The starting design was a 124-residue nanobody, modelled with its CDR loops against the PsbP C-terminal domain-containing protein of Microcoleus sp. FACHB-831. Every structure and binding effect described here was computed rather than measured.

Starting nanobody: QVQLQESGGGLVQAGGSLKLSCTASGLKIRLYTLGWFRQIARKKREFVASIQNPLIAPNYLDSVKGRFIISRDDAKNTLYLQMNSLKPEDTAVYYCAAFSRGKPTITDGSNGYWGQGTQVTVSS

Target: MAIMGVIAIAGVTPAVQATDANRGKVIEKLARAANPNLSTYQNAAFKLSIQYPRTWRKQEQITGLLVMFLSPKESNADKFQENLNILVRPLARPATLAEATKLGTQQMKEMLSDFKLISSKTTTLGNSPANQIVFTGKQGKFNLKWMQTYTIKNKKIYVLTYTAEVGKYSTFLGTIQKTLNSFRLN

Structure prediction before any mutation:
């Protein structure tokens, strides 16, 4: 499995260990009651939750990420799985969403071949102000498109990144929007 | 040719301090995620600290948090590790490393540049 294209506005570092001790059986029941086609991820340490498609695979042991949700693999010839990941990082100092966007965009331009910013807009994430950027670039042999949605709260930045091959980006976009809308930060 | 060179290791009594340096040539450290790792004899190399984007707080192994301070000087192309309140269990060979920001993990030794290491010995 190639997990290429994991890029975050905050870069890649060794994972901050997030302990998922005591998986809440109550959380599983609530997810089933609300929507039987969705699964719920909850992280007590960061007080966040998100719903994702039941057919997608959750993976929590990836360096630098809190969690990754992977699209179903269509065949062994499918060299890239579309994914949504969550990254949470403490800020070194107070920062605005505009400052984070400027620094993150400059970092992506330096790191990616053929970087192109497609859009940058304000939005909400978990009922907090958020920014969302969409950009394209080349990483190894893949031509990729990213949608990063991020918010700053409690001296941390929360970054949710949808990554896809350019030709498959639209395939899961509707599903990703529903998943993003379910994000809660308490 | 990329080269990372550690210095500043040595013998120190428990409770003492050391400052490690790592000077890079053949790359500009400002473009990389930088880290310190250590290896105790016959054990796997373990993460100690990392630093990247100035917006993001440095990351530390829990057992060194509050005692060790990672920093960098991009003008001197040098990474530092200030090690305070040293304990005998901090005894190890310390390595600096530089990883491309586009990779998802920095614990994979094959995906980064590494120094030769510097010995730190903390006596009781």

Numbering ran sequentially along each chain, without an antibody scheme. CDR2 lay along the end of a target strand, where binder Leu55 and Ala57 made backbone hydrogen bonds with target Ala92 and Pro90, respectively. The Leu55 side chain sat in a hydrophobic target pocket, and binder Asn53 hydrogen-bonded to target Gln107 on a nearby helix. On that helix, target Glu110 formed a salt bridge with Arg30 of CDR1, and target Met111 met Arg101 of CDR3. This design served as the first lead.

The first mutant combined Thr33Ile in CDR1 with Ile56Lys in CDR2. Thr33 had only grazed target Thr13, while Ile56 had rested against target Ala10 and Arg89. Predicted binding was much weaker, and no reliable pose emerged. A lysine beside Arg89 may have been repelled, although the two mutations were not separated.

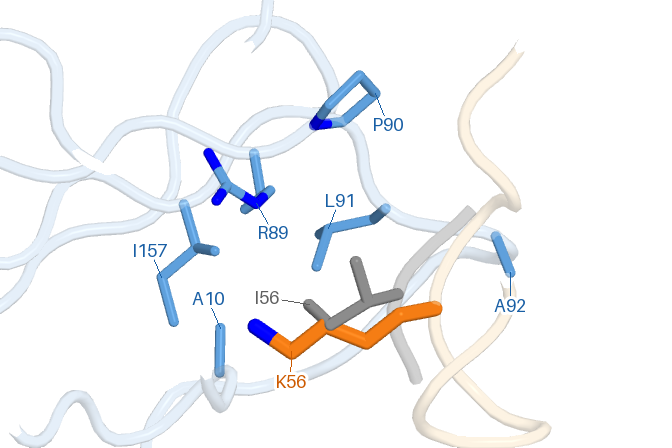
Ile56Lys overlaid on the earlier pose near target Ala10 and Arg89, with the old side chain gray, the new one orange and target residues blue. Throughout, dashed lines are the polar contacts of just the one model drawn; some don't hold up in repeat predictions, and the text doesn't count them.

Thr33Ala was paired with Leu55Pro. Unlike the peripheral Thr33, Leu55 had nestled among target Leu91, Ala95, Ala100 and Leu103. The pair was predicted to be deleterious, and the nanobody could not be placed with confidence. Proline lacks an amide hydrogen and leucine's reach, so both backbone pairing and pocket filling may have suffered.

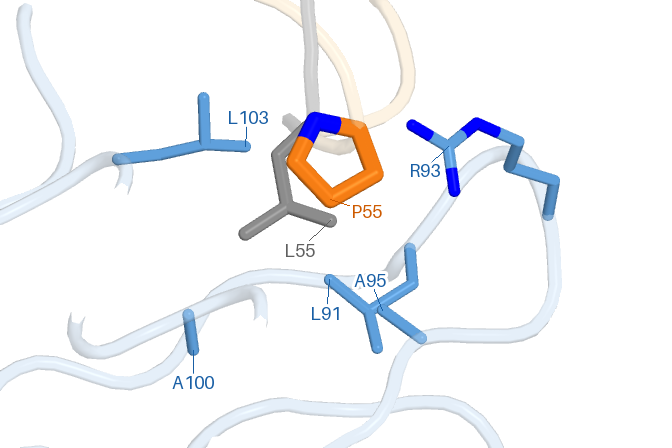
Leu55Pro among target Leu91, Ala95, Ala100 and Leu103.

Ala57Gly and Thr105Glu changed the CDR2 partner of target Pro90 and a CDR3 residue that had leaned on target Thr63. Predicted binding weakened, leaving the pose uncertain. Glycine could have loosened the paired backbone, or glutamate could have put a charge where it was poorly accommodated.

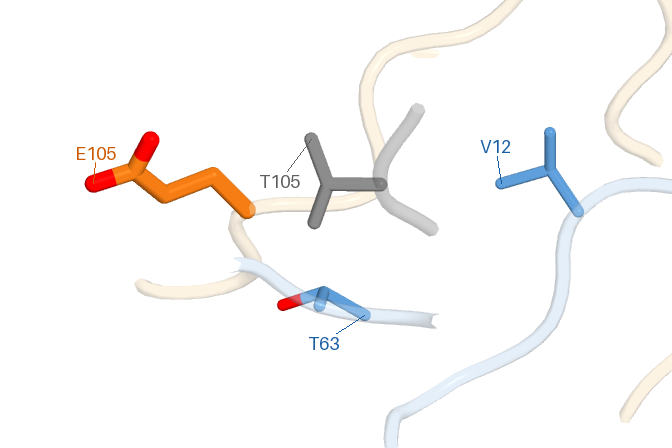
Thr105Glu overlaid on the earlier pose beside target Val12 and Thr63.

Asn59Tyr in CDR2 came with Lys103Val in CDR3. Asn59 had lacked a consistent partner, and Lys103 had just brushed target Val12. The mutant was predicted to be neutral and was not kept. In a shifted pose, binder Asn53 and Pro54 met target Leu103, but Tyr59 stayed free and Val103 only skimmed target Thr63, Gly64 and Arg89. Both mutated sites were probably too peripheral to matter.

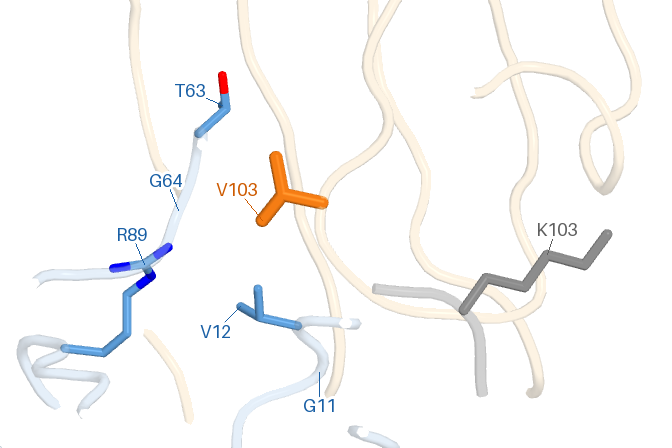
Lys103Val near target Val12, Thr63, Gly64 and Arg89, with the old binder overlaid on the new pose.

Pro104Leu and Thr105Val altered adjacent CDR3 residues, the first in faint contact with target Val12 and the second against target Thr63. Predicted binding was stronger, and this became the current lead. Leu104 settled on target Gly11, while Val105 retained the Thr63 contact. Extra nonpolar surface plausibly suited these target loops.

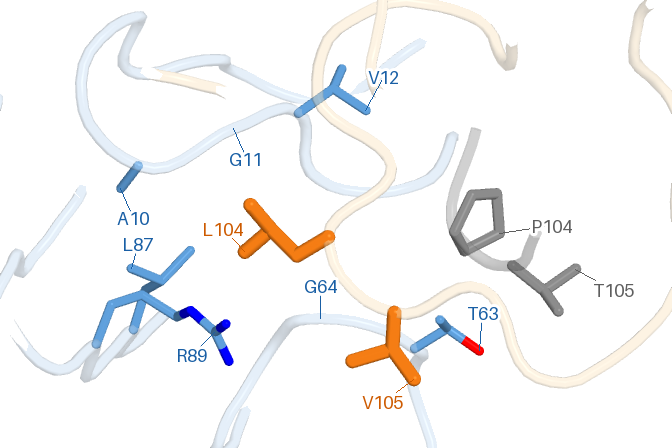
Pro104Leu and Thr105Val near target Gly11, Val12 and Thr63, with the old binder overlaid on the new pose.

On that background, Leu55Phe enlarged the residue lying against target Ala95, Ala100 and Leu103, and Arg101Ala shortened the one against target Met111. Together they were predicted to be deleterious. Phe55 kept the pocket contacts and backbone bond and also reached target Leu91, while Ala101 still touched Met111. The contacts did not explain the loss, though a crowded pocket or the missing arginine could have contributed.

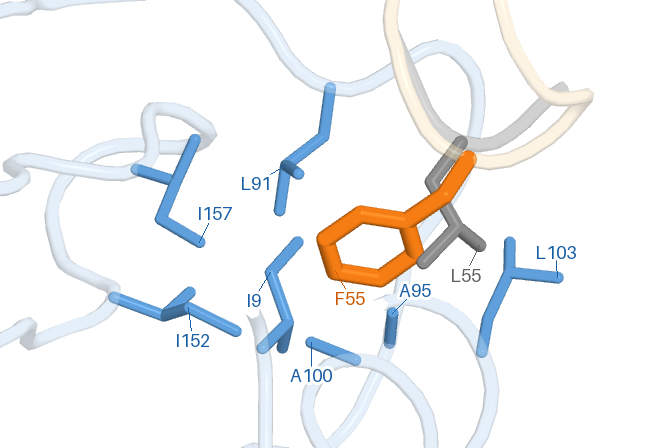
Leu55Phe among target Leu91, Ala95, Ala100 and Leu103.

Gly102Gln added a side chain where CDR3 had scarcely reached target Gly11 and Val12. Predicted binding was essentially unchanged, so the current lead stood. Gln102 lay against target Met111 and hydrogen-bonded to target Gln139. Those gains may only have repaid the cost of ordering and desolvating a flexible polar group.

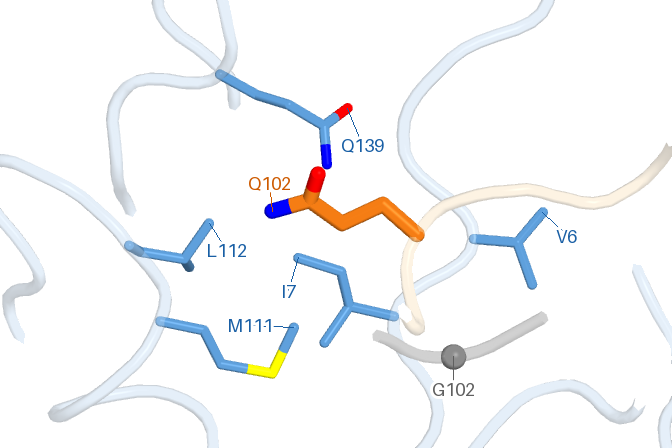
Gly102Gln near target Met111 and Gln139, with the old binder overlaid on the new pose.

Asn53Asp and Ala57Thr changed two CDR2 residues that had hydrogen-bonded to target Gln107 and Pro90, respectively. The combination was predicted to be strongly deleterious and gave no dependable pose. Aspartate cannot donate a side-chain hydrogen bond and brings a charge toward the helix bearing target Glu110, while branched threonine might have disturbed the backbone pairing. Either could have been responsible.

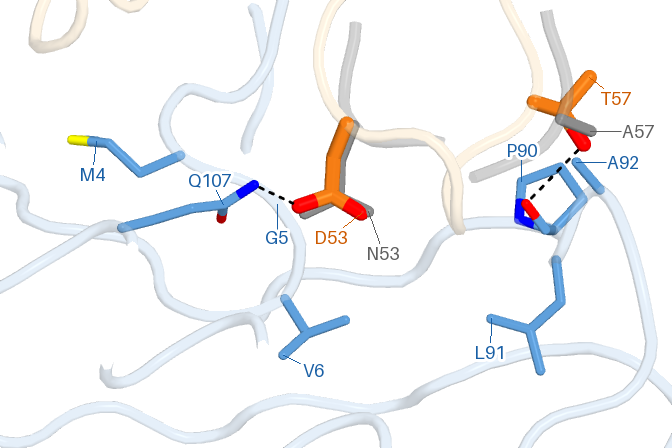
Ala57Thr and Asn53Asp with target Pro90, Ala92 and Gln107.

Gly102Leu placed a hydrophobic residue at the glycine that had grazed target Gly11 and Val12. It was predicted to be neutral and was set aside. The pose moved, and Leu102 contacted target Met108, Met111, Leu112 and Gln139, with a hydrogen bond from its backbone to Gln139. Binder Val105 also reached target Ile62. Why this added packing brought no benefit was unclear.

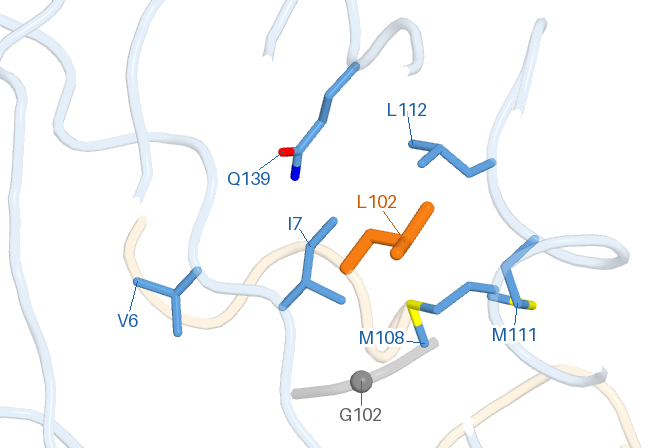
Gly102Leu near target Met108, Met111, Leu112 and Gln139, with the old binder overlaid on the new pose.

Asn53Arg replaced the hydrogen-bonding partner of target Gln107, and Asn59Tyr replaced a residue just within reach of target Arg89. The mutant showed weaker predicted binding. In its altered pose, Arg53 lay along Gln107 and formed a salt bridge with target Glu110, while Tyr59 packed against and hydrogen-bonded to Arg89. Binder Leu55 gained target Arg93, and binder Arg101 bonded to the Glu110 backbone. These contacts did not account for the result, although Arg53 might have competed with binder Arg30 for Glu110.

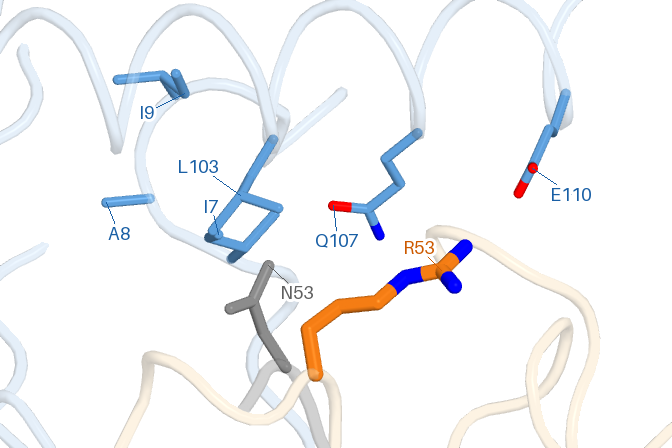
Asn53Arg beside target Leu103, Gln107 and Glu110.

Asn53His was combined with Gly102Asn, changing the residue bonded to target Gln107 and the glycine near target Gly11 and Val12. The predicted effect was neutral, and neither mutation was carried forward. The nanobody shifted, with His53 against target Leu103 and Asn102 against target Met4. The bond to Gln107 thus appeared replaceable, perhaps by packing.

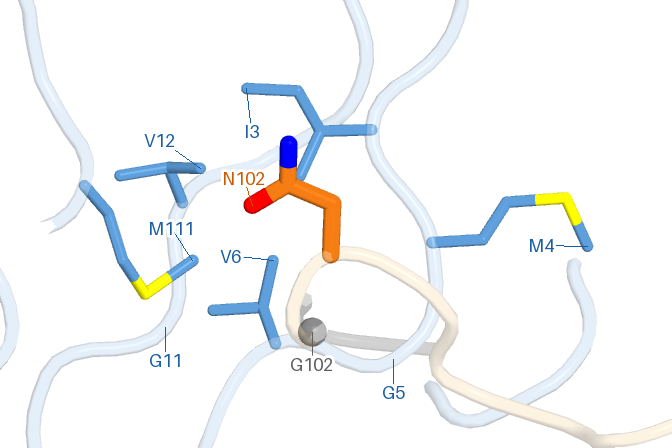
Gly102Asn near target Met4, Gly11 and Val12.

Ala57Pro and Leu104Ile altered the backbone partner of target Pro90 and the residue resting on target Gly11. Predicted binding fell sharply, and no trustworthy pose was found. Proline cannot donate a backbone hydrogen bond, making disrupted pairing the likelier cause, though a contribution from Ile104 could not be excluded.

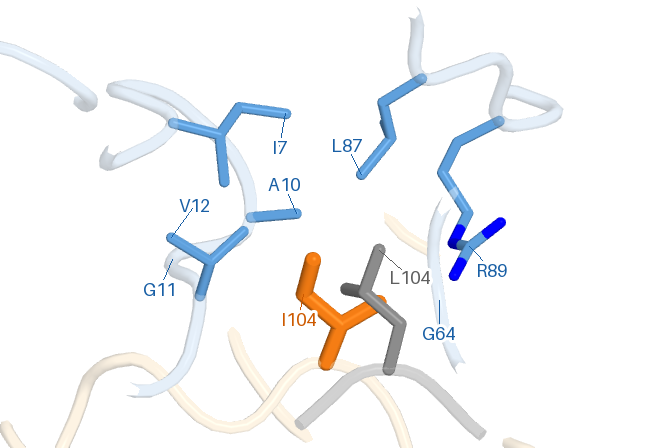
Leu104Ile near target Ala10, Gly11 and Val12.

Gln52Glu introduced a charge at a CDR2 position that had lightly touched target Ala10 and Gly11. The mutation was predicted to be beneficial and joined Leu104 and Val105 in the current lead. Glu52 formed a salt bridge with target Arg89, while the pose shifted and binder Asn53 lost its bond to target Gln107. Because glutamine and glutamate are nearly the same shape, charge pairing was the likely source of the gain.

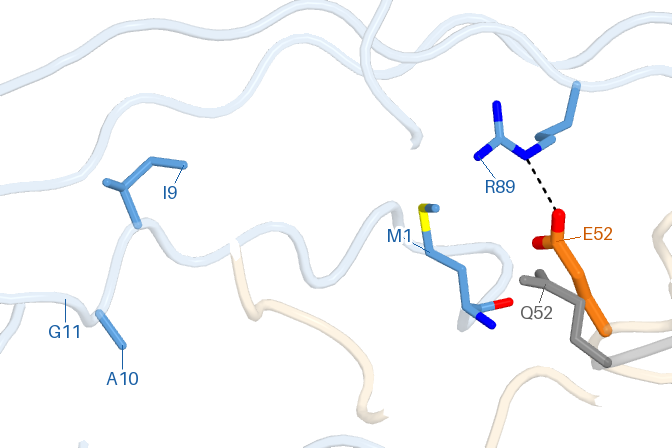
Gln52Glu with target Ala10, Gly11 and Arg89.

Arg30Ser and Ala57Tyr changed the salt-bridge partner of target Glu110 and the alanine paired with target Pro90. This mutant was predicted to be deleterious. In the shifted pose, Ser30 merely brushed target Gln107. Tyr57 kept its Pro90 contacts and added target Ala92, and binder Glu52 packed against target Arg89. With the backbone pairing intact, the lost salt bridge seemed the simplest explanation, although tyrosine's bulk remained a possibility.

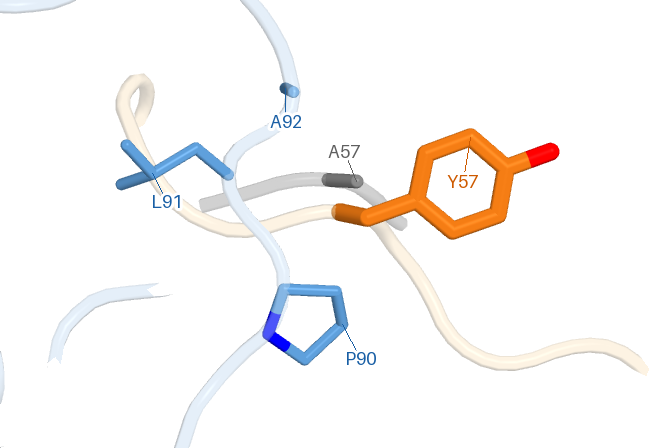
Ala57Tyr beside target Pro90, Leu91 and Ala92.

Pro54Glu in CDR2 was tested with Gly102Leu. Pro54 had made glancing contact with target Ala92 and Leu103, and Gly102 by then shared a backbone hydrogen bond with target Val6. Predicted binding strengthened, and both mutations entered the current lead. Glu54 rested on Leu103, while Leu102 lay among target Val6, Met111 and Leu112 and bonded through its backbone to target Gln139. As the pose adjusted, binder Leu31 met target Met111, binder Leu55 regained target Leu91, and binder Asn53 recovered its bond to target Gln107. Since Gly102Leu alone had been neutral, the gain may have come from Glu54, from the pair, or from a better leucine fit once Glu52 was present.

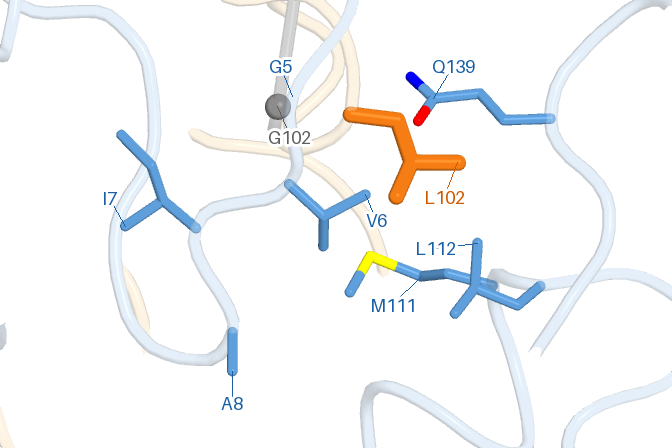
Gly102Leu among target Val6, Met111, Leu112 and Gln139.

Val105Thr restored the original residue at a position that no longer had a steady target partner. Predicted binding stayed about the same, and valine was retained. The pose moved, but Thr105 was equally unengaged. This hinted that Leu104 had supplied the earlier CDR3 gain, although the background had since changed.

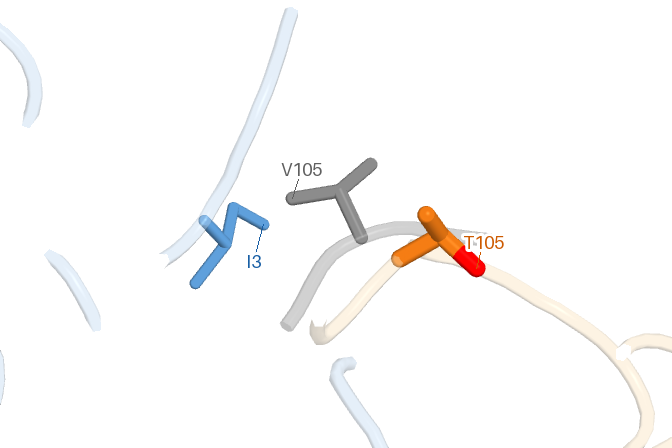
Val105Thr shown with target Ile3.

Ile56Gly removed a side chain that had lain against target Arg89, and Phe99Thr changed a CDR3 residue with no lasting target contact. The result was far weaker predicted binding. Gly56 hardly reached target Pro90 and Ala92, and in the displaced pose binder Asn53 lost target Leu103 and Gln107 while binder Leu55 lost target Leu91. Ile56 may have braced CDR2, though Phe99 could also have supported the loops from within the nanobody.

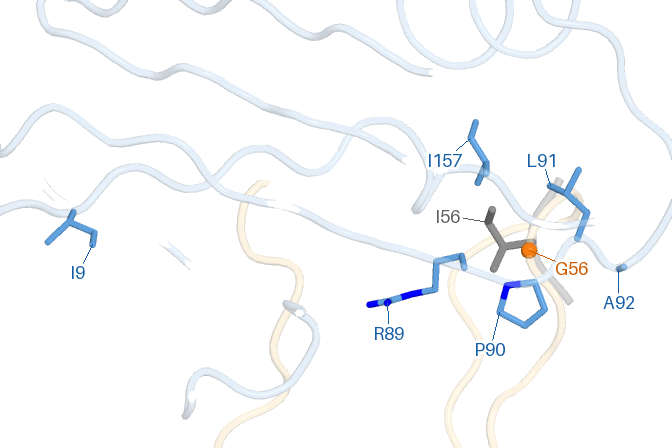
Ile56Gly near target Arg89, Pro90 and Ala92.

The best design overall carried Gln52Glu, Pro54Glu, Gly102Leu, Pro104Leu and Thr105Val. Its predicted binding was far stronger than that of the start, with moderate confidence in the modelled interface.

Final nanobody: QVQLQESGGGLVQAGGSLKLSCTASGLKIRLYTLGWFRQIARKKREFVASIENELIAPNYLDSVKGRFIISRDDAKNTLYLQMNSLKPEDTAVYYCAAFSRLKLVITDGSNGYWGQGTQVTVSS

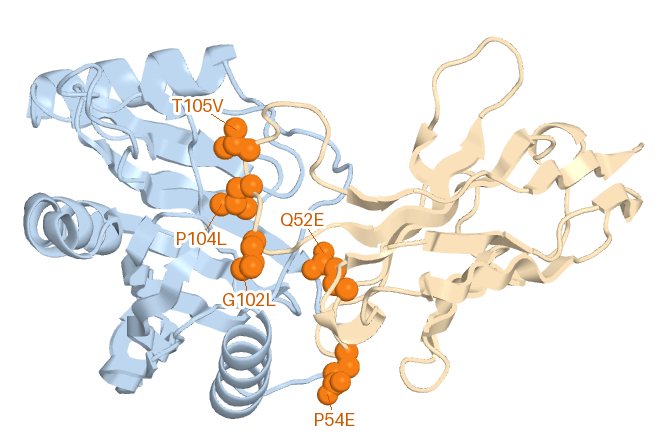
The whole final complex, with the target pale blue, the binder pale orange and side chains that differ from the start as orange spheres.

The predictions favored a binder anchored by CDR2, with its backbone paired to target Pro90 and Ala92. That segment fared best with leucine at 55 in the hydrophobic pocket, isoleucine at 56 against target Arg89, and a small alanine at 57. An acidic residue at 52, facing Arg89, gave the only gain traced to a single mutation. Along the target helix, the favored binder residues were arginine at 30 for target Glu110, a neutral polar residue at 53 near target Gln107 and Leu103, and glutamate at 54 in combination with leucine at 102. In CDR3, that leucine covered target Met111 and Leu112, binder Arg101 ended up hydrogen-bonded to target Gln107, and binder Leu104 lay against target Gly5 and Leu65. Binder positions 103 and 105 tolerated some change.

The predictions disfavored proline at binder positions 55 or 57, glycine at 56 or 57, lysine at 56, either charge at 53, bulkier residues at 55 or 57, and removal of Arg30 or Arg101. Each of these cautions came from a double mutant and so remained tentative. Extra contacts alone were a poor guide, and the modelled gains came when complementary charge or packing was added around an intact CDR2 anchor.